# Substitutions in a minibinder against a RelE/StbE family toxin

The target is a type II toxin-antitoxin system mRNA interferase toxin of the RelE/StbE family, from Epsilonproteobacteria.

Target sequence: MLDIAIHKTFTKDVKKAKLNPTNSAKLFMYISLLLNGEELPSQSKDHDLTGTYQDTREFHISGDLLVVYRIEENTLELLRLGTHSQLFK

Starting binder sequence: QRARARRRITRAERREAQRLFRELARIVFGGELASKERLRELFRRWADVVGKEAASRRELERFAEKTEALIDIVARLQARLQ

The predicted pose of the binder on its target:
């Protein structure tokens, strides 16, 4: 099982997003799956990112709401949460 | 079947779910200290409310199984902060 590291930007993003109950359930469940080394459901569209951050990935908790994360040295790093336009200008 | 087993939560229930999530988020993501027992209680209460409107029954059952791992990890993280 992975360790977890929560970046301050992620914490601020979560507060601003004001997730509805369904999205908050997906957030907790998908983080739990990643910590256990399990694959996310296909609906999350989990994939590698290219661009600004090397070795980052994203998953969706709704159509345009996503989480950016990285797994490095047995640690799940939670980086950002927001819409694609909010995170990738 | 799933449509018949699931109902819309009330406005009051939605507000409670949001309040519980804000508290959970402060603990899980924000570093606010809480006992393992308190964290379990918060997750249980939150799951009870959201389960009335969940996307699928299997997702809720999977959620219950996985939250214990999350609770254990958060408790370990908080022990390092104290």
């Amino acid at each position: 099982m992975l360790d977890i590291a929560i970046h301050k930007t992620f914490t601020k993003d979560v507060k601003k997003a004001k997730l509805n109950p369904t999205n908050s359930a997906k957030l907790f469940m998908y983080i739990s799956l990643l910590l256990n080394g399990e694959e996310l459901p296909s609906q999350s569209k989990d994939h590698d990112l290219t661009g600004t951050y090397q070795d980052t990935r994203e998953f969706h908790i709704s159509g345009d709401l996503l989480v950016v994360y990285r797994i490095e040295e047995n640690t799940l790093e939670l980086l950002r949460l927001g819409t694609h336009s909010q995170l990738f200008k | 079947q799933r449509a018949r087993a699931r109902r819309r939560i009330t406005r009051a229930e939605r507000r409670e779910a949001q309040r519980l999530f804000r508290e959970l988020a402060r603990i899980v993501f924000g570093g606010e200290l809480a006992s393992k027992e308190r964290l379990r209680e918060l997750f249980r209460r939150w799951a009870d409310v959201v389960g009335k409107e969940a996307a699928s029954r299997r997702e809720l059952e999977r959620f219950a199984e996985k939250t214990e791992a999350l609770i254990d990890i958060v408790a370990r993280l908080q022990a390092r902060l104290q």

All structures and binding outcomes described here come from computed models of the complex rather than from measurement.

## 1. Ala17Met

Ala17, in the binder's first helix, rests against target Pro21. With Ala17Met, predicted binding drops sharply. The variant cannot be placed reliably on the target, so its contacts are unknown, but methionine may be too long for a space that suits a methyl group. The starting design remains the current lead.

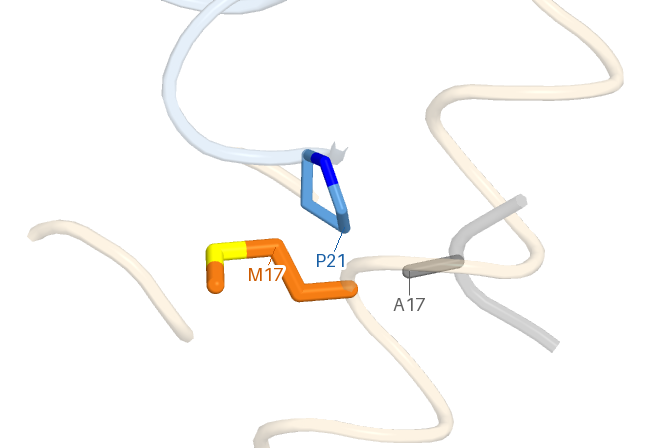
Ala17Met beside target Pro21, with the old side chain in gray, the new one in orange and the target in blue. Throughout, dashed lines are the polar contacts of just the one model drawn; the description keeps to bonds found in a majority of the models.

## 2. Leu24Phe and Trp46Leu

Binder Leu24 in helix 1 and Trp46 in helix 2 both touch target Phe28, and Trp46 also covers target Ser24 and Ala25. In the model, the Leu24Phe and Trp46Leu variant looks like a much worse binder than the current lead. No dependable arrangement emerges. Enlarging one neighbor of Phe28 while shrinking another may spoil the fit around its ring, although either substitution could be responsible.

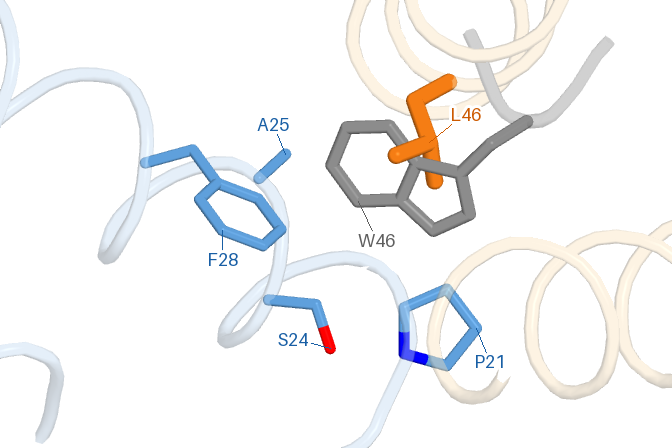
Trp46Leu with target Pro21, Ser24, Ala25 and Phe28.

## 3. Phe29His

Binder Phe29, in helix 1, sits among target Ile6, Phe10, Val14, Leu27, Phe28, Ile31 and Leu78, and its backbone hydrogen-bonds to target Thr11. Should Phe29His be made, recognition of the target is expected to deteriorate severely. The modelled complex becomes uncertain. Histidine keeps a flat ring, but its polar nitrogens probably find few partners in so hydrophobic a pocket.

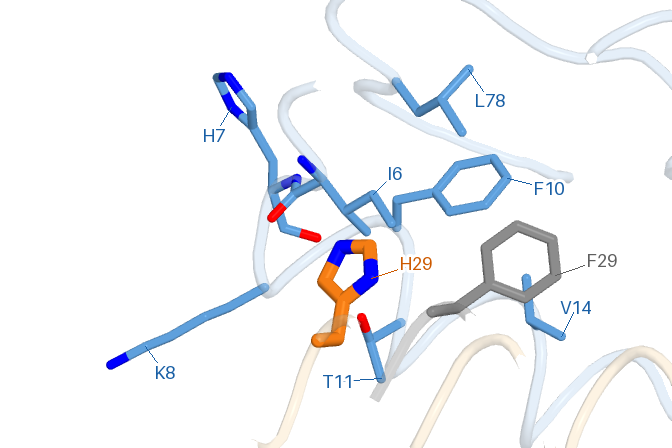
Phe29His, overlaid on the earlier design's pose, with target Ile6, Phe10, Thr11, Val14 and Leu78.

## 4. Ala25Gln and Phe63Leu

Binder Ala25 in helix 1 only grazes target Val14, while Phe63 in helix 4 lies against target Phe28 and Met29. Swapped into the current lead, Ala25Gln and Phe63Leu greatly impair predicted binding. The model offers no trustworthy contacts. Glutamine may crowd a nonpolar surface, or leucine may cover less of it than the ring does; this variant cannot separate the two.

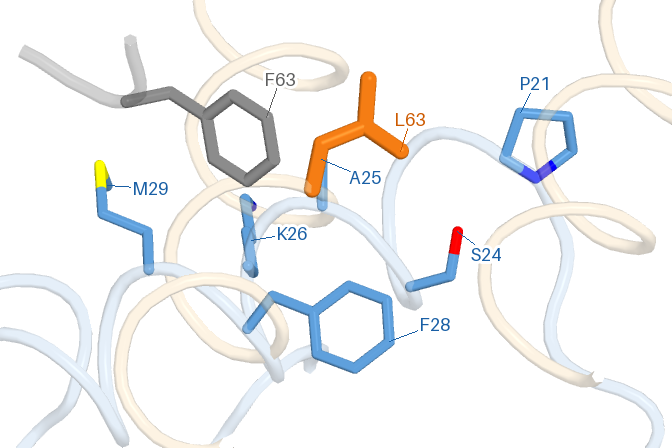
Phe63Leu, superposed on the earlier design's pose, near target Ala25, Lys26, Phe28 and Met29.

## 5. Phe21Lys, Phe29Met and Ala69Asn

In binder helix 1, Phe21 contacts target Val14, Leu19, Ser24 and Phe28, and Phe29 fills the adjoining pocket. Ala69 in helix 4 brushes target Asn36. The prediction is that Phe21Lys, Phe29Met and Ala69Asn together weaken binding drastically. The binder finds no convincing position. Removing both rings and bringing a charge onto a nonpolar patch is a plausible cause, though no substitution is isolated.

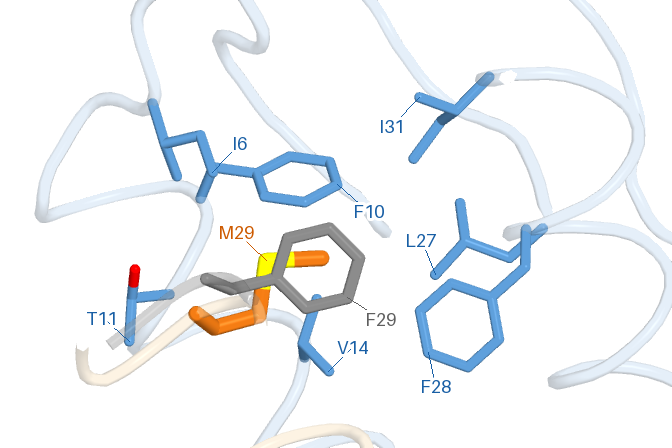
Phe29Met among target Ile6, Phe10, Thr11, Val14, Leu27, Phe28 and Ile31.

## 6. Phe29Thr

Phe29Thr puts a short, branched, polar side chain in place of the binder ring that occupies the target's hydrophobic pocket. The computed verdict is strongly destabilizing for binding. There is no reliable complex to inspect, but threonine probably leaves much of the pocket empty, and it is also less favorable in a helix.

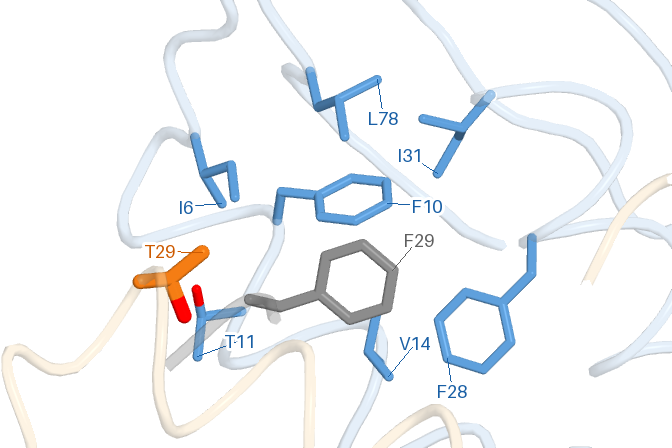
Phe29Thr, laid over the earlier design's pose, with target Ile6, Phe10, Val14, Phe28, Ile31 and Leu78.

## 7. Phe29Ala and Ala69His

Binder Phe29 reaches into the pocket, whereas Ala69 scarcely meets target Asn36. Given Phe29Ala and Ala69His, predicted binding falls steeply. The binder's placement is again unresolved. Loss of the ring would fit the single substitutions at position 29, although His69 may contribute. The starting design is still the current lead.

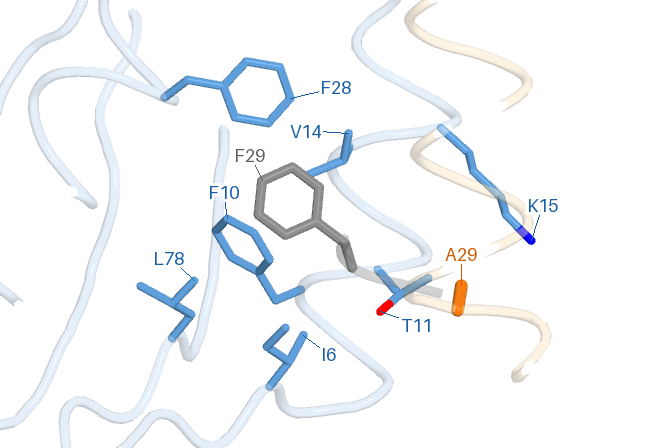
Phe29Ala, set on the earlier design's pose, with target Ile6, Phe10, Val14, Phe28 and Leu78.

## 8. Ala55Glu and Thr67Met

Neither Ala55 in binder helix 3 nor Thr67 in helix 4 has a consistent contact with the target. In the model, the Ala55Glu and Thr67Met variant looks like a better binder than the current lead, and it takes over that role.

Glu55 now lies against target Thr22, while Met67 makes no lasting contact. Nearby, binder Ser56 gains a hydrogen bond to Thr22, and binder Glu59 meets target Lys26. Closer seating of helix 3 may explain the gain, but neither substitution can be credited alone.

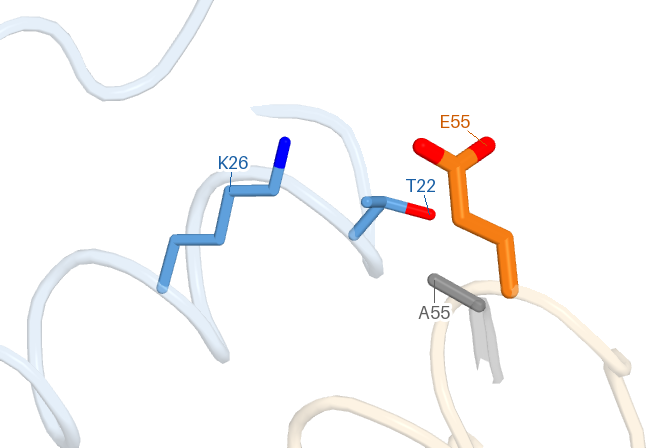
Ala55Glu with target Thr22 and Lys26.

## 9. Ser56Ala

Ser56, in binder helix 3, hydrogen-bonds to target Thr22, including its backbone. Introduced into the current lead, Ser56Ala greatly boosts predicted binding and is carried forward.

Ala56 rests on target Pro21 and uses its own backbone to bond with Thr22. Elsewhere, binder Phe21 reaches target Leu27, and binder Arg22 bonds to the backbone of target Ala17. Alanine probably suits the nonpolar proline ring and steadies the helix. A hydroxyl must shed water to enter an interface, so its hydrogen bonds need not be a net benefit.

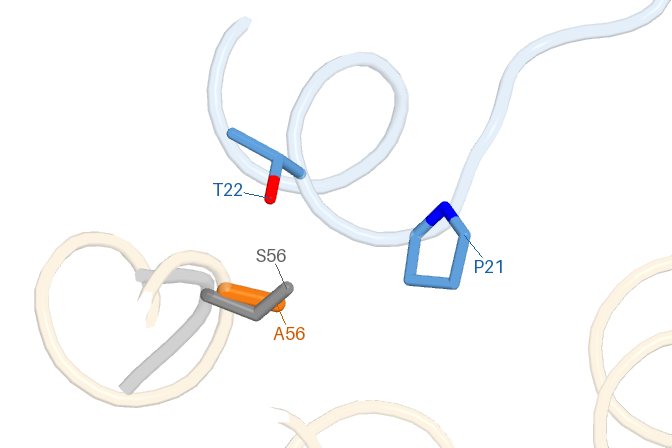
Ser56Ala beside target Pro21 and Thr22.

## 10. Arg62Glu and Leu70Ala

Binder Arg62, in the loop before helix 4, leans on target Met29, and Leu70 within that helix contacts target Phe28. Should Arg62Glu and Leu70Ala be made, recognition is predicted to deteriorate greatly. No well-defined complex results. Alanine may leave a hydrophobic gap, and the charge reversal may be unfavorable near binder Glu59, but their effects cannot be told apart.

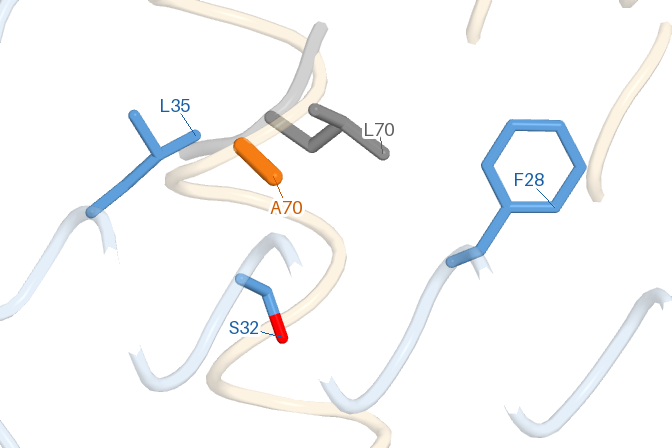
Leu70Ala with target Phe28, Ser32 and Leu35.

## 11. Ile73Ala

Ile73, in binder helix 4, touches target Met1, Ile4 and Leu35. The prediction is that Ile73Ala leaves binding essentially unchanged, so the current lead stands. Ala73 loses Met1 but keeps Ile4 and Leu35. Binder Leu70 now also reaches Leu35, and binder Arg76 bonds to the backbone of target Leu2, which may offset the lost bulk.

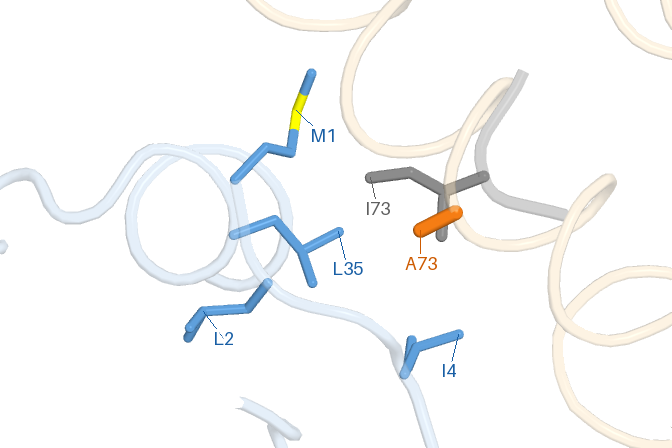
Ile73Ala with target Met1, Leu2, Ile4 and Leu35.

## 12. Ile9Leu, Arg62Gly and Ile73Ala

Here Ile73Ala, facing target Met1, Ile4 and Leu35, accompanies two binder loop substitutions, Ile9Leu and Arg62Gly. Ile9 only skims target Pro21, while Arg62 lies on target Met29. The computed verdict is stabilizing for binding, and all three substitutions enter the current lead.

Leu9 settles against Pro21, Gly62 hardly reaches Met29, and Ala73 retains Ile4 and Leu35. Binder Lys66 adds packing against target Glu38 and a backbone hydrogen bond to target Asn36. Binder Ala69 meets target Leu35, while binder Arg22 loses its bond to target Ala17. Since Ile73Ala alone is neutral, the gain probably depends on one or both loop substitutions, perhaps in combination with it.

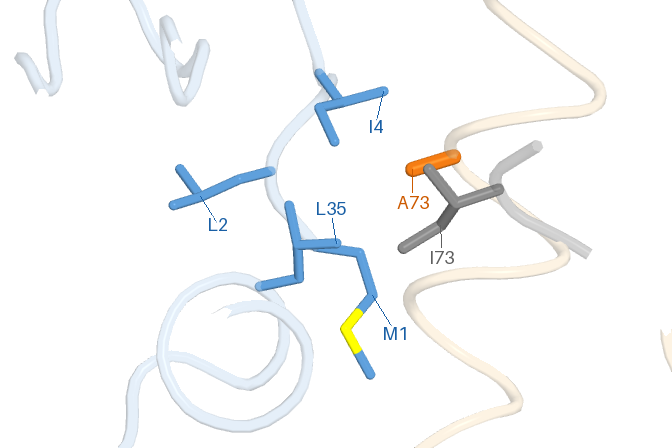
Ile73Ala facing target Met1, Leu2, Ile4 and Leu35.

## 13. Met67Val

Met67, in binder helix 4, makes only glancing contact with target Ser32. With Met67Val, predicted binding stays level, and the current lead keeps methionine. Valine touches Ser32 just as lightly, and binder Leu70 picks up target Ile31. Position 67 appears too peripheral for this difference in shape to matter.

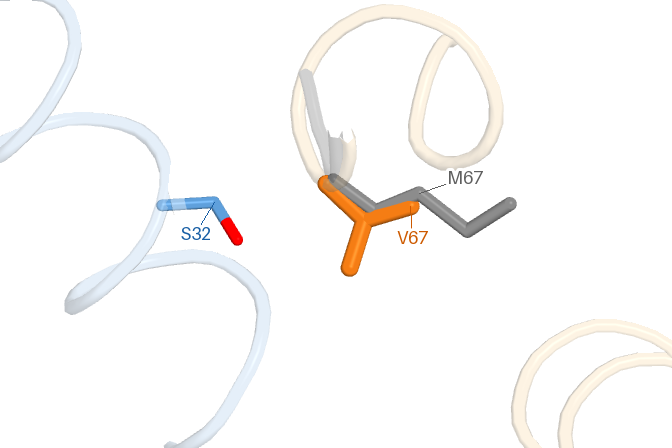
Met67Val beside target Ser32.

## 14. Arg76Trp and Arg80Tyr

In binder helix 4, Arg76 and Arg80 form salt bridges with target Asp3 and bond to the backbones of target Leu2 and Ile4, respectively. As modelled, the Arg76Trp and Arg80Tyr variant looks like neither a better nor a worse binder than the current lead, and it is not retained.

Neither aromatic side chain holds a consistent contact. The lost polar interactions may be worth little because water competes for them at the edge of the interface.

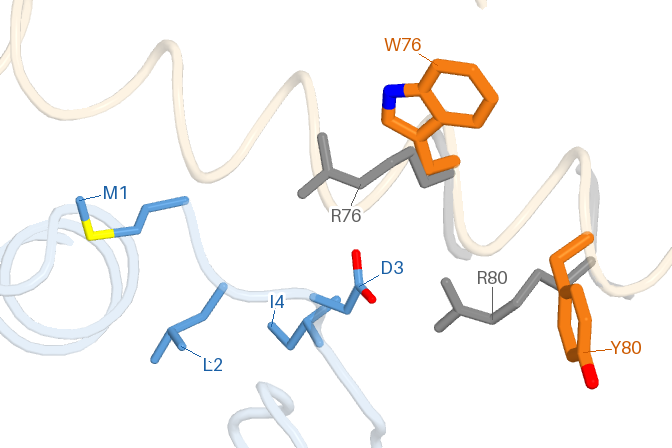
Arg76Trp and Arg80Tyr with target Met1, Leu2, Asp3 and Ile4.

## 15. Phe43Trp and Arg76Tyr

Phe43, in binder helix 2, contacts target Phe28, while binder Arg76 engages target Leu2 and Asp3. Should Phe43Trp and Arg76Tyr be made, recognition is expected to deteriorate, so the current lead stays.

Trp43 still meets Phe28, and Tyr76 rests against Asp3. Binder Leu70 gains target Ile31, but Lys66 loses its packing on target Glu38, Ala69 its contact with target Leu35, and Arg80 its salt bridge. Because variant 14 tolerates losing Arg76, one possibility is that the larger ring at position 43 displaces helix 4, although an effect of tyrosine is not excluded.

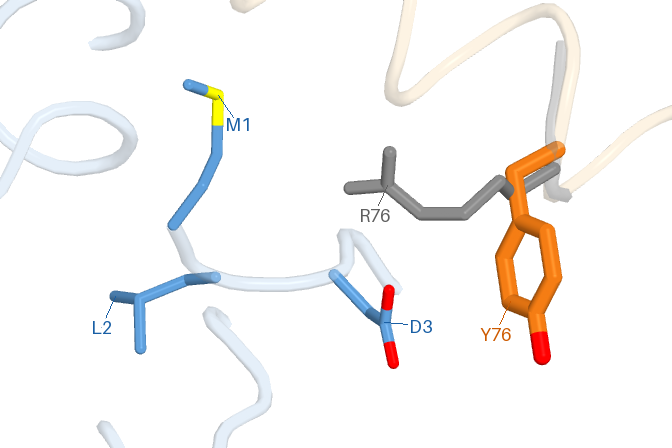
Arg76Tyr with target Met1, Leu2 and Asp3.

## 16. Glu53Gly and Met67Gly

Glu53, in a binder loop, grazes target Pro21 and Thr22, as binder Met67 does target Ser32. The expectation from the model is that Glu53Gly and Met67Gly leave binding about the same, and neither is kept. Gly53 has no persistent contact, and Gly67 remains just within reach of Ser32. Both original side chains probably contribute little directly.

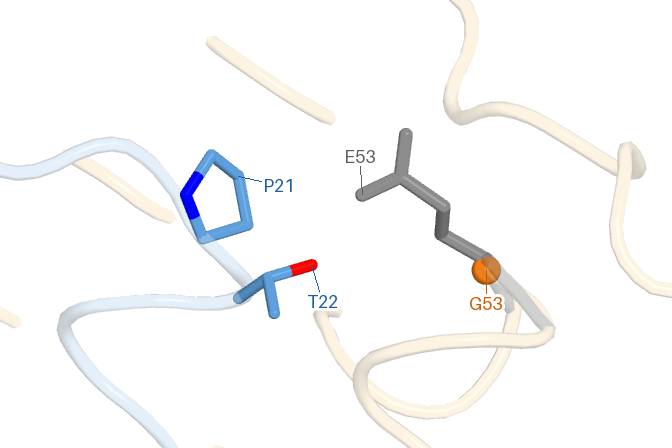
Glu53Gly near target Pro21 and Thr22.

## 17. Phe29Trp, Glu55Thr and Leu60Val

Binder Phe29 occupies the hydrophobic pocket, while Glu55 and Leu60 in helix 3 lie against target Thr22 and Ala25, respectively. The computed verdict on Phe29Trp, Glu55Thr and Leu60Val is destabilizing for binding, and the current lead is unchanged.

Trp29 keeps most pocket contacts, losing target Ile6 and adding packing on target Thr11. Thr55 and Val60 scarcely reach their partners. Binder Leu9 leaves target Pro21, and binder Phe21 leaves target Leu19 and Leu27, although helix 4 gains contacts with target Ala25, Phe28 and Ser32. The larger ring may tilt the binder, or the shorter, branched residues may loosen helix 3.

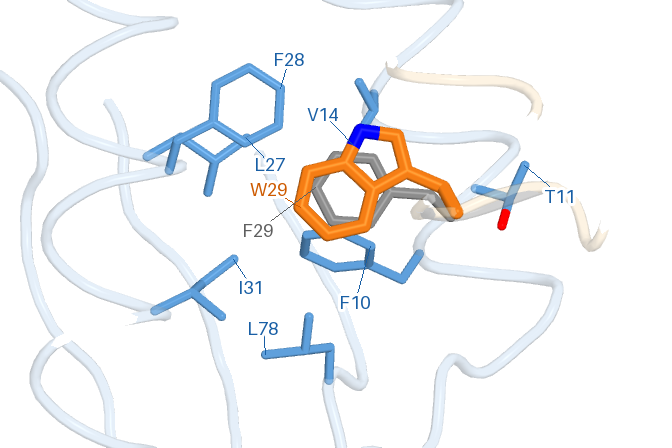
Phe29Trp among target Phe10, Thr11, Val14, Leu27, Phe28, Ile31 and Leu78.

## 18. Glu59Ala and Lys66Arg

Glu59, in binder helix 3, touches target Lys26 and hydrogen-bonds to target Gln43. Lys66, in helix 4, runs along target Met29, Leu33 and Glu38, with a salt bridge to Glu38 and a backbone hydrogen bond to target Asn36. Given Glu59Ala and Lys66Arg, predicted binding holds steady, and the current lead stands.

Arg66 reproduces the lysine's contacts, as suits another long, positive side chain. Ala59 only brushes target Ala25, Lys26 and Met29, suggesting that the glutamate's interactions are dispensable here.

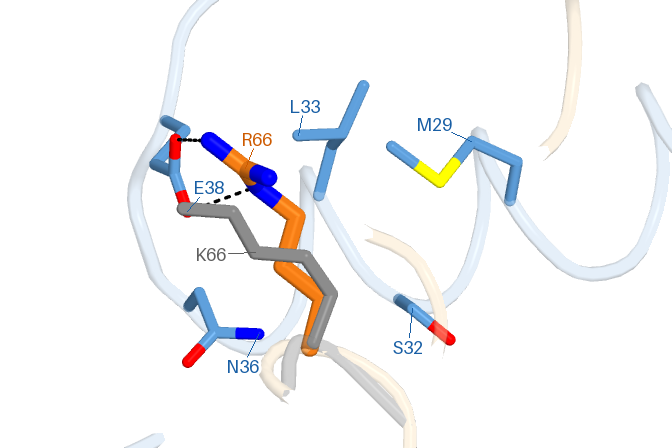
Lys66Arg with target Met29, Ser32, Leu33, Asn36 and Glu38.

## 19. Arg14Asn and Arg76Lys

Arg14, in binder helix 1, lightly touches target Pro21, while binder Arg76 pairs with target Asp3 and bonds to the backbone of target Leu2. Swapped into the current lead, Arg14Asn and Arg76Lys do not appreciably alter predicted binding and are not carried forward.

Asn14 stays marginal. Lys76 keeps the salt bridge without the backbone bond, and binder Arg80 loses its links to target Asp3 and Ile4. As in variant 14, this polar network seems to add little.

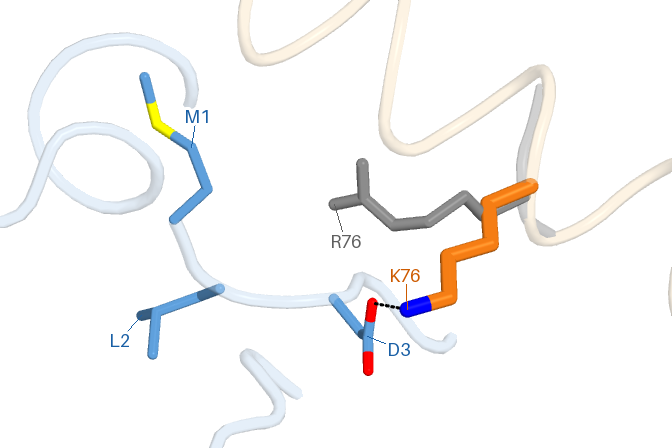
Arg76Lys with target Met1, Leu2 and Asp3.

## The best design and what the target wants

The best design is variant 12, which carries Ile9Leu, Ala55Glu, Ser56Ala, Arg62Gly, Thr67Met and Ile73Ala. It is predicted to bind far better than the starting design, and its interface is modelled with confidence.

Final binder sequence: QRARARRRLTRAERREAQRLFRELARIVFGGELASKERLRELFRRWADVVGKEAEARRELEGFAEKMEALIDAVARLQARLQ

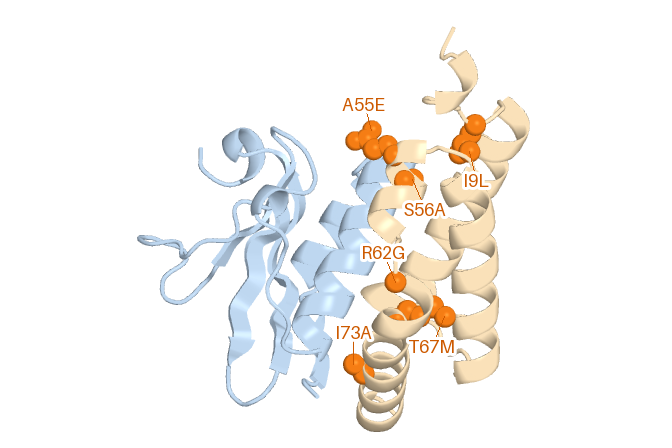
The whole final complex, with the target in pale blue, the binder in pale orange and side chains that differ from the start as orange spheres.

The predictions favor a hydrophobic center. Binder Phe29 fills the pocket lined by target Ile6, Phe10, Val14, Leu27, Phe28, Ile31 and Leu78, while binder Phe21, Leu24, Val28, Phe43, Trp46 and Phe63 surround target Phe28. The case for phenylalanine is clearest at position 29, where histidine and threonine are each very costly alone. Evidence for the other positions comes from contacts and combined substitutions.

Near target Pro21 and Thr22, the predictions strongly favor small, nonpolar alanine over serine at binder position 56, with Leu9 and Glu55 as members of favorable combinations. Along helix 4, they support lysine or arginine at position 66 facing target Glu38, and nonpolar residues at positions 69, 70 and 73 facing target Leu35, with alanine sufficient at 73. Binder positions 14, 53, 59, 67, 76 and 80 appear more tolerant, even where they form salt bridges or hydrogen bonds.

The models argue against small or polar residues at binder position 29, against combinations that resize or charge the side chains around target Phe28, and against pairing glutamate at position 62 with alanine at position 70.